The target is the LppP/LprE lipoprotein from Corynebacterium.

Target sequence: MTKIALPLLAALSLGACTSPGPDEVTVLTTVTETAAAAPQSEPEECANPDARIEDTALFTSSQTVPFHGTDLIGVPTDFSGFLFLFSPDNMRNNFDPCLPLSWAVLHGSNGDAERGPAGTGSSIADVVVFFHYDELITDPAPSEIRSIEDVTRLGDTTVQVIHGHAGRSTAEGVTEIYVVDHVWRDGRLVTEGPDAARYETVAAETVNLTP

Starting binder sequence: SEFYSPKSPEEYEENFEFEFELIMKAALEVVEKVFSGEISKEKGKKLLLKLKNMSDPAIAELLDVIDENDLN

Folding the sequences together gives this model.
Amino acid sequence: MTKIALPLLAALSLGACTSPGPDEVTVLTTVTETAAAAPQSEPEECANPDARIEDTALFTSSQTVPFHGTDLIGVPTDFSGFLFLFSPDNMRNNFDPCLPLSWAVLHGSNGDAERGPAGTGSSIADVVVFFHYDELITDPAPSEIRSIEDVTRLGDTTVQVIHGHAGRSTAEGVTEIYVVDHVWRDGRLVTEGPDAARYETVAAETVNLTP
Amino acid sequence: SEFYSPKSPEEYEENFEFEFELIMKAALEVVEKVFSGEISKEKGKKLLLKLKNMSDPAIAELLDVIDENDLN
């Protein structure tokens, strides 16, 4: 400790320097040493801060479908030529390329590239998609669960979604609600909470987006 | 949110016909892939279930077809 106060003394002299209990000082002179170690190995801050949602696979792996004077984005699904078509003009865009987890909510309809959206009750869905920094998360695949009732950020790696689903038939509208925490953990997106298992079962039984 | 809005009963009916064609085309392609061996019967059934959950009773008939072993 005392030796640390040996401010090598710049003047090559030792000014004396400066003394402190074990408290934290060391902390301080080093100030240099600790600091040197930490900064170099750590923070990978935002690598692509200027990335936009249009730069992600959500757009670059999808096709543009002209429809009634606007351009829809046709996302591929489990089925060839069977698209999920949404308008970027009405999506709820929370994309942030500097966060480990961010999202967008897409409002759309199944359809194809030739005729556009079908626009029926059973083809219309909301889809939440997630991003890890500037990359679309495709595993698990985004799912066409009927509606997104709410999305709340709980932290940099946790987003709570209230999913609505037509449990019996699409004619009845939303009859089931799932409150699900989507969490980026250990290099993957997982679901947590008391409704997570029910949500995962339903998500596996609906149309998935495969951009 | 309503980027599609039919303006007449004829457009409304056309939308349901289009949806039916869209779903049936997808379902028949799944069945064909199962019979050709491109995908497994189990994978095909999962895919057909996704389409059936969009409430098309014709899909239930196709599920029965791929459960019959005499079609391979």
């Amino acid at each position: 400790m005392t030796k640390i106060a040996l401010p090598l003394l710049a003047a090559l002299s030792l000014g004396a320097c400066t003394s402190p209990g074990p408290d934290e000082v060391t902390v301080l002179t080093t100030v240099t040493e600790t600091a040197a170690a930490a900064p170099q190995s750590e923070p990978e801050e935002c690598a692509n801060p200027d990335a936009r949602i249009e730069d992600t696979a959500l757009f670059t792996s999808s096709q543009t479908v002209p429809f009634h004077g606007t351009d829809l984005i046709g996302v591929p699904t489990d089925f060839s030529g069977f698209l999920f078509l949404f308008s970027p003009d009405n999506m709820r865009n929370n994309f942030d390329p500097c966060l480990p987890l961010s999202w967008a909510v897409l409002h759309g309809s199944n359809g194809d590239a030739e005729r556009g959206p079908a626009g029926t009750g059973s083809s219309i869905a909301d889809v939440v998609v997630f991003f890890h920094y500037d990359e679309l998360i495709t595993d698990p695949a985004p799912s066409e669960i009927r509606s997104i009732e709410d999305v709340t950020r709980l932290g940099d790696t946790t987003v709570q979604v209230i999913h609505g689903h037509a449990g019996r038939s699409t004619a009845e509208g939303v009859t089931e609600i799932y409150v699900v925490d989507h969490v980026w953990r250990d290099g993957r997106l997982v679901t947590e909470g008391p409704d997570a298992a029910r949500y995962e079962t339903v998500a596996a039984e609906t149309v998935n987006l495969t951009p | 949110s309503e980027f599609y809005s039919p303006k007449s009963p004829e457009e409304y009916e056309e939308n349901f016909e289009f949806e039916f064609e869209l779903i049936m085309k997808a379902a028949l392609e799944v069945v064909e892939k199962v019979f050709s061996g491109e995908i497994s019967k189990e994978k095909g059934k999962k895919l057909l279930l996704k389409l059936k959950n969009m409430s098309d009773p014709a899909i239930a008939e196709l599920l029965d077809v791929i459960d019959e072993n005499d079609l391979n």

All structures and rankings here come from computational predictions, not from measurements of binding.

The first mutant, F3W with L47V, ranked lower than the starting design. In a binder loop, Trp3 kept phenylalanine's contacts with target Leu72, Gly108 and Pro117 and added Phe67 and Phe86. In helix 2, the shorter Val47 held target Phe79 but lost Asp78, and the binder's nearby contacts from Leu49 and Asn53 to target Glu205 disappeared. Losses along this helix may have outweighed the loop's gains.

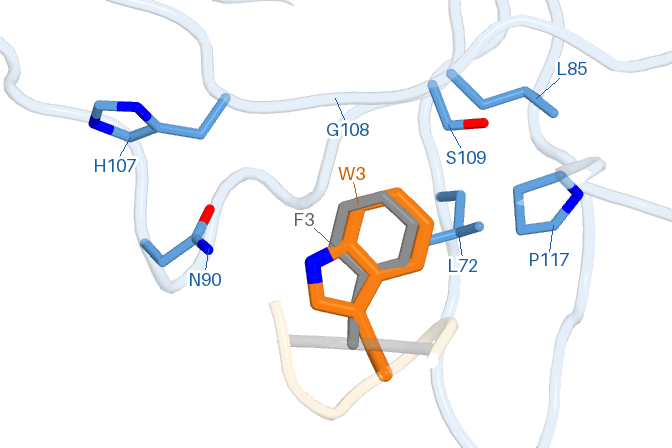
F3W beside target Leu72, Gly108 and Pro117, with the old side chain in gray, the new one in orange and target residues in blue. In every panel, a dashed line is a polar contact in that particular model; the description keeps to bonds found in a majority of the models.

Y4L with L22M left the ranking about level, so the starting design remained the parent. Leu4 traded tyrosine's contact with target Pro117 for Gly108, Ser109 and Ile124. In helix 1, Met22 met the same target residues as leucine, Phe82, Asn110 and Gly111, as suits a similarly sized nonpolar replacement.

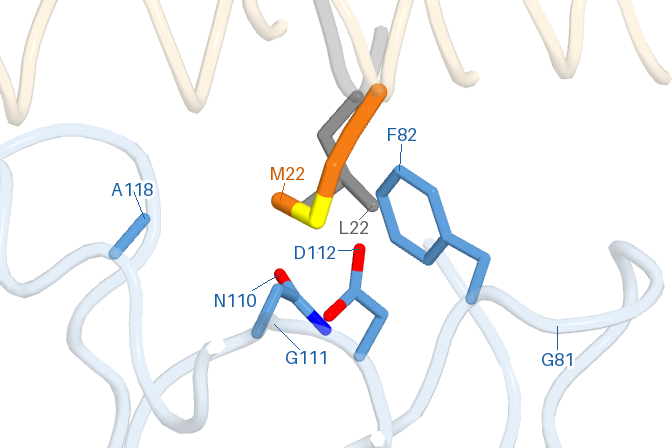
L22M near target Phe82, Asn110 and Gly111.

The mutant carrying E14S and L51Y ranked far lower. Binder Glu14 had only grazed target Arg115, and serine made no lasting contact. Tyr51 still lay against target Phe79 and Phe82, but binder Leu22, Leu49 and Met54 each lost a contact. A bulkier, hydroxyl-bearing ring may have fitted poorly against these phenylalanines and shifted its neighbors, though it was not tested alone.

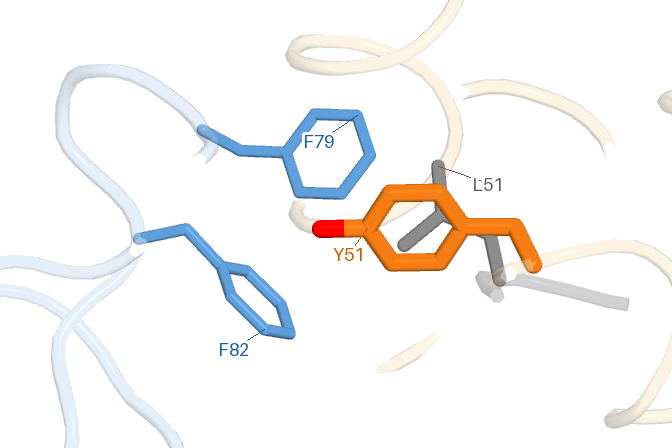
L51Y with target Phe79 and Phe82.

Combining F18D, E19S and L22H also ranked far lower. The complex could not be modelled reliably, so only the old contacts offer clues. Binder Phe18 had covered target Gly111, Asp112, Arg115, Pro117 and Ala118, while Glu19 had hydrogen-bonded to target Thr120, Ser122 and the Ser123 backbone. Losing that ring and those bonds, while making position 22 more polar, probably stripped too much from helix 1.

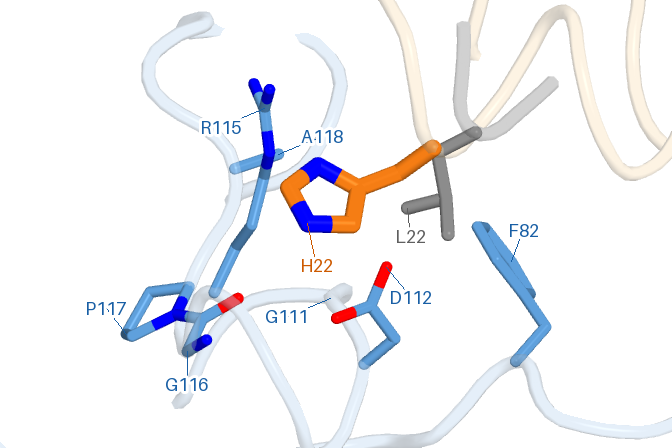
L22H near target Phe82, Gly111 and Asp112.

With F16Y and M54L, the ranking hardly moved. Tyr16 only brushed target Thr120, where phenylalanine had rested, and Leu54 exchanged methionine's contact with target Phe82 for Val207. Trading one nonpolar partner for another appeared to cost little.

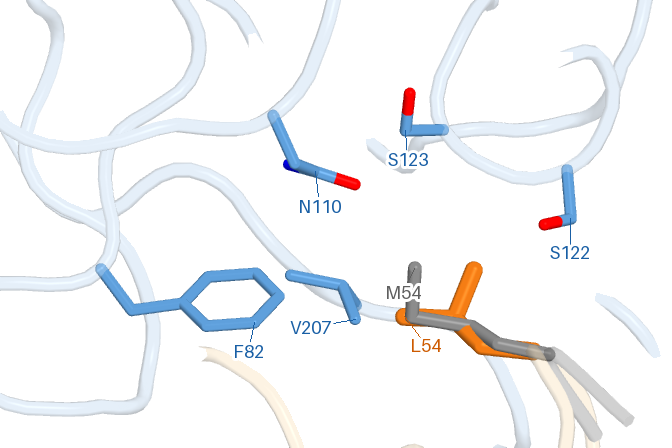
M54L near target Phe82 and Val207.

Pairing F16Y with L22V gave a mutant that ranked lower. Val22 reached target Phe82 but no longer Asn110 or Gly111, and binder Leu51 slipped off Phe82. Since F16Y had been tolerated in the previous mutant, valine's short reach was the likelier cause.

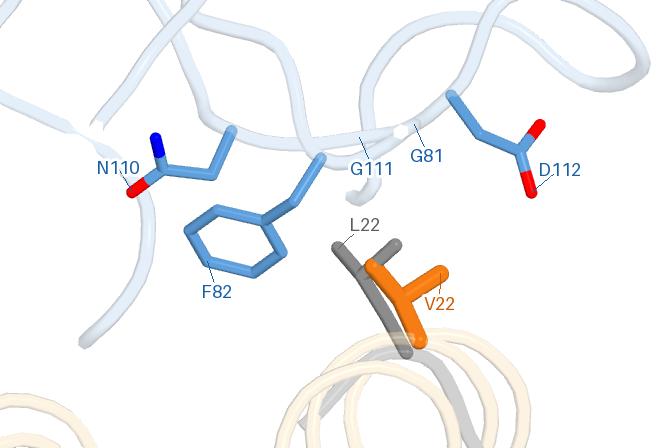
L22V near target Phe82, Asn110 and Gly111.

N15S, F16L and E21P together ranked below the parent. Ser15 replaced asparagine's packing against target Ala118 with a hydrogen bond to its backbone, and Leu16 scarcely reached Thr120. Pro21 gave up the salt bridge to target Arg115. Proline also lacks the backbone NH that a helix needs, which may explain why binder Glu19 and Leu22 lost contacts too.

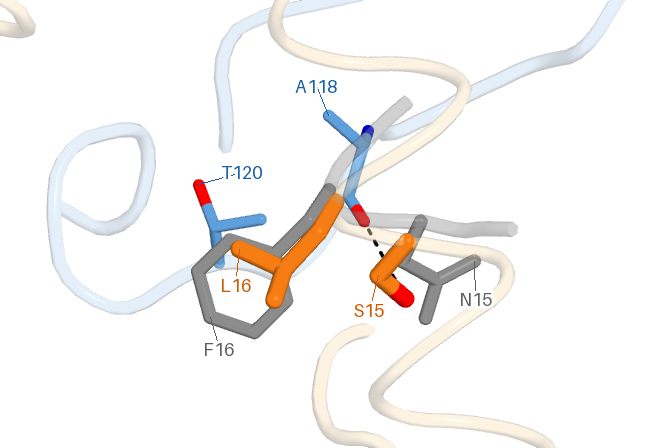
N15S and F16L beside target Ala118 and Thr120.

The mutant with F3L, A26R and K50F ranked far lower. No dependable binding mode emerged. In the parent, binder Ala26 had sat against target Phe79, and Lys50 had lain along Asp78, Phe79, Glu205 and Thr206, forming a salt bridge with Asp78. A long, charged arginine in alanine's place could have crowded Phe79, but the smaller side chain at 3 and the ring at 50 may also have contributed.

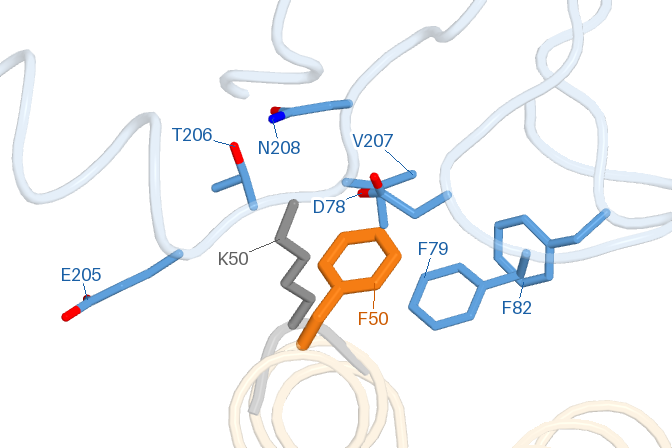
K50F, with the mutant laid onto the parent's pose, near target Asp78, Phe79, Glu205 and Thr206.

Y4F with M54F ranked higher and became the parent. Phe4 kept target Pro117 and added Gly108, Ser109 and Ile124. Phe54 retained methionine's partner, target Phe82, and extended to Ser122, Ser123 and Val207. Binder Phe3 also gained target Phe67, while Glu19 lost its hydrogen bond to Ser122. Broader coverage by the two nonpolar rings plausibly outweighed such losses, although this mutant could not divide the credit.

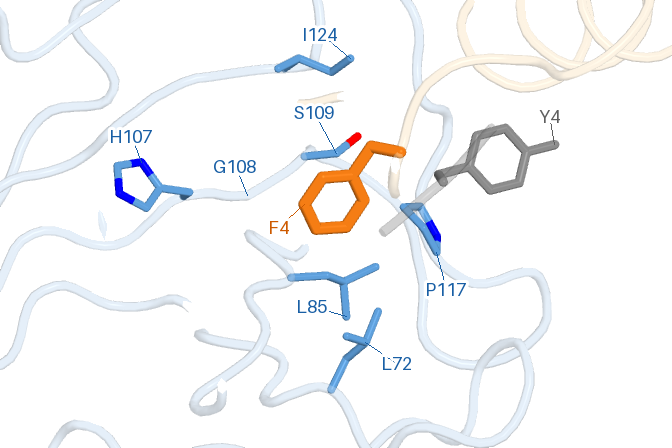
Y4F among target Gly108, Ser109, Pro117 and Ile124.

Adding L47I and L49F to this new parent made little difference to the ranking. Ile47 kept target Phe79 and lost Asp78, as valine had, so that loss alone probably did not explain the first mutant's drop. Phe49 leaned on target Glu205, which leucine had only skimmed, while binder Lys50 lost its hydrogen bond to the target Thr206 backbone.

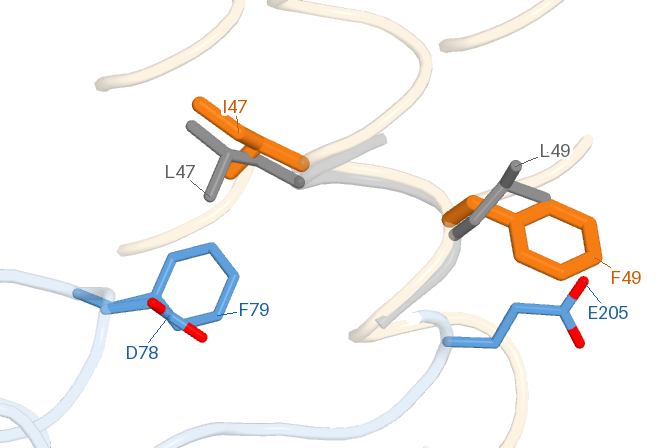
L47I and L49F with target Asp78, Phe79 and Glu205.

F16I, F18H and L22Y likewise ranked alongside the parent. Ile16 made only marginal contact with target Thr120. His18 covered less than phenylalanine, retaining target Arg115 and Ala118, but hydrogen-bonded to the Gly116 backbone. Tyr22 spread across target Phe82, Asn110, Gly111 and Ala118, with hydrogen bonds to Ser123 and the Asn110 backbone. Its gains may have offset the smaller ring at 18.

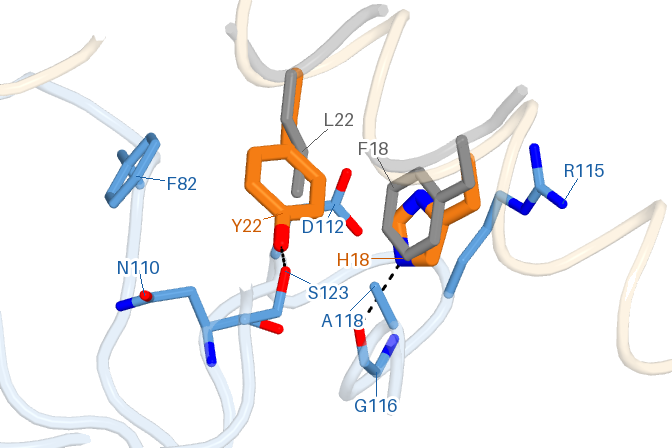
F18H and L22Y near target Phe82, Asn110, Arg115, Gly116 and Ser123.

The ranking fell with E2I and F54V. Binder position 2 made no stable target contact either way, whereas Val54 lost everything phenylalanine had touched: target Phe82, Ser122, Ser123 and Val207. Valine was probably too short to span the gap, and the return of the hydrogen bond from binder Glu19 to target Ser122 did not make up for it.

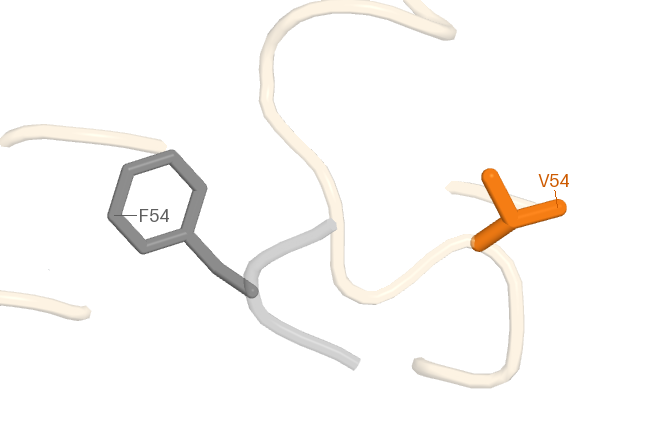
F54V, with the parent laid onto the mutant's pose and no target residue close enough to draw.

E19P, L51E and F54L produced a mutant that ranked far lower. Its placement on the target was too uncertain to read contacts from. Proline removed the side chain that had hydrogen-bonded to target Thr120 and could have distorted helix 1, while glutamate put a charge where leucine had met target Phe79 and Phe82. Leu54 had earlier been tolerated in place of methionine, making the other mutations stronger suspects.

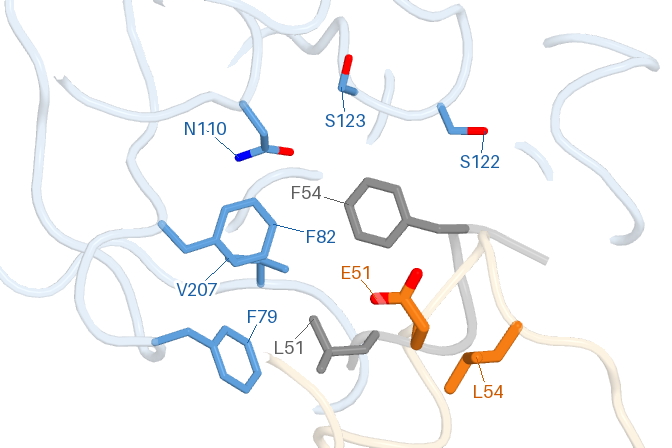
F54L and L51E, with the mutant laid onto the parent's pose, near target Phe79, Phe82 and Val207.

The combination of S5G, I23V and S55N ranked higher and was carried forward as the parent. Gly5, like serine, just skirted target Gly119 and Ile124. Val23 touched target Phe82 less than isoleucine had, and position 55 stayed out of steady contact. Elsewhere, binder Leu22 swapped target Asp112 for Asn110, and Leu47 lost Asp78. These contacts did not explain the gain.

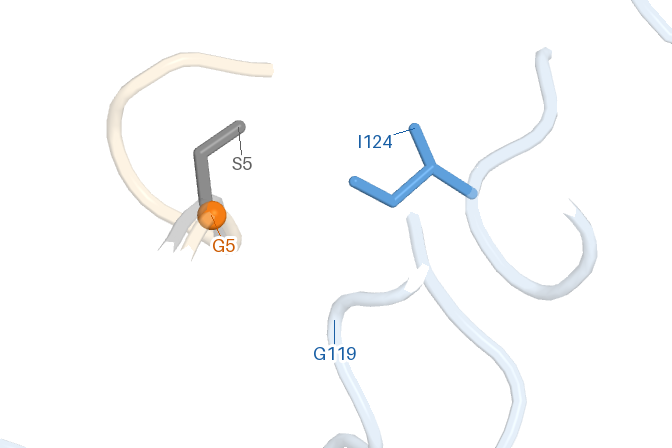
S5G beside target Gly119 and Ile124.

K50L with N53H ranked about the same as that parent. Leu50 lost lysine's salt bridge to target Asp78 and its hydrogen bond to the Thr206 backbone, but kept the packing and added Val207. Where asparagine had made only glancing contacts, His53 hydrogen-bonded to target Arg146 and the Ser122 backbone. Either these gains compensated or the salt bridge mattered little.

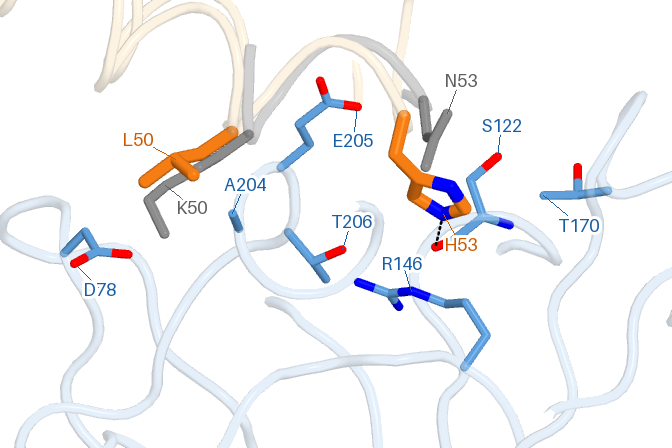
K50L and N53H near target Asp78, Ser122, Arg146 and Thr206.

F4Y, L22I and K50A brought no clear change in rank. Tyr4 kept phenylalanine's contacts, added target Leu72 and His107, and hydrogen-bonded to the backbones of Ser87 and His107. Ile22 held target Phe82 and Gly111 but lost Asn110, and Ala50 retained only Phe79 and Thr206. The salt bridge again looked dispensable, at least with gains elsewhere. Tolerance of the restored tyrosine also hinted that Phe54 had mattered more than Phe4 in their joint improvement.

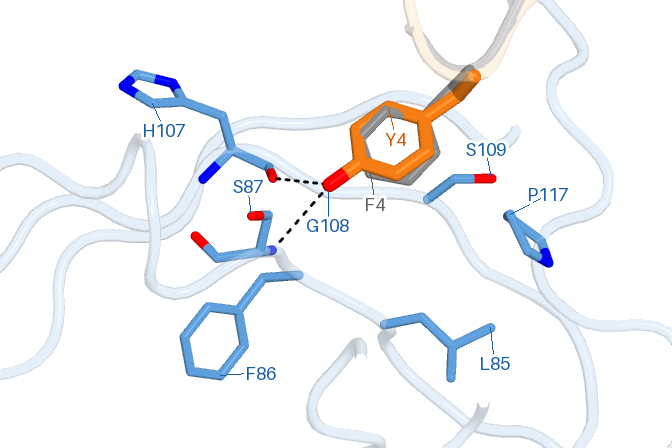
F4Y near target Ser87, His107, Gly108 and Pro117.

The best design overall carried Y4F, S5G, I23V, M54F and S55N. It ranked higher than the starting design, and its interface was predicted with confidence.

Final binder sequence: SEFFGPKSPEEYEENFEFEFELVMKAALEVVEKVFSGEISKEKGKKLLLKLKNFNDPAIAELLDVIDENDLN

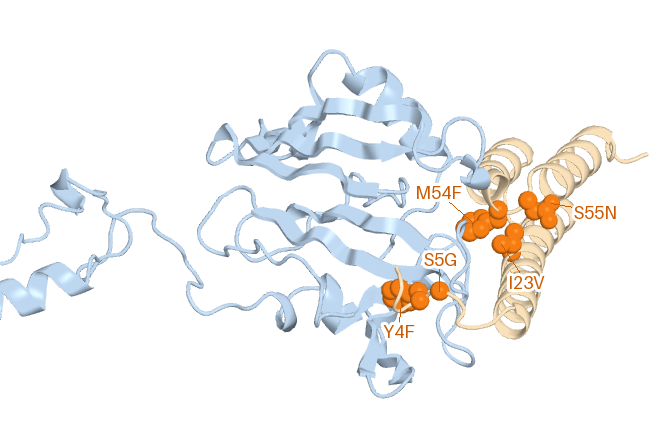
The whole final complex, with the target in pale blue, the binder in pale orange and side chains that differ from the start as orange spheres.

For this target, the predictions favor nonpolar coverage of its Phe79 and Phe82. Binder Ala26, Val30, Leu47 and Leu51 supplied it at Phe79, and Leu22, Leu51 and Phe54 at Phe82. Position 54 appears best served by a large ring that also reaches target Ser122, Ser123 and Val207. Position 22 needs enough reach to meet target Gly111: leucine, methionine, isoleucine and tyrosine all appeared in competitive designs.

Around target Gly108 to Ala118, the predictions favor rings at binder positions 3, 4 and 18, with some latitude for leucine or tyrosine at 4 and histidine at 18. Glutamates at 19 and 21 suit target Thr120 and Arg115, respectively. Binder positions 16 and 50 seem more forgiving, even though Lys50 forms a salt bridge.

The predictions disfavor valine at 22 or 54, proline within helix 1, aspartate at 18, and charged or bulky polar side chains at 26 and 51. Each of these appeared alongside other mutations, so the individual penalties remain inferences.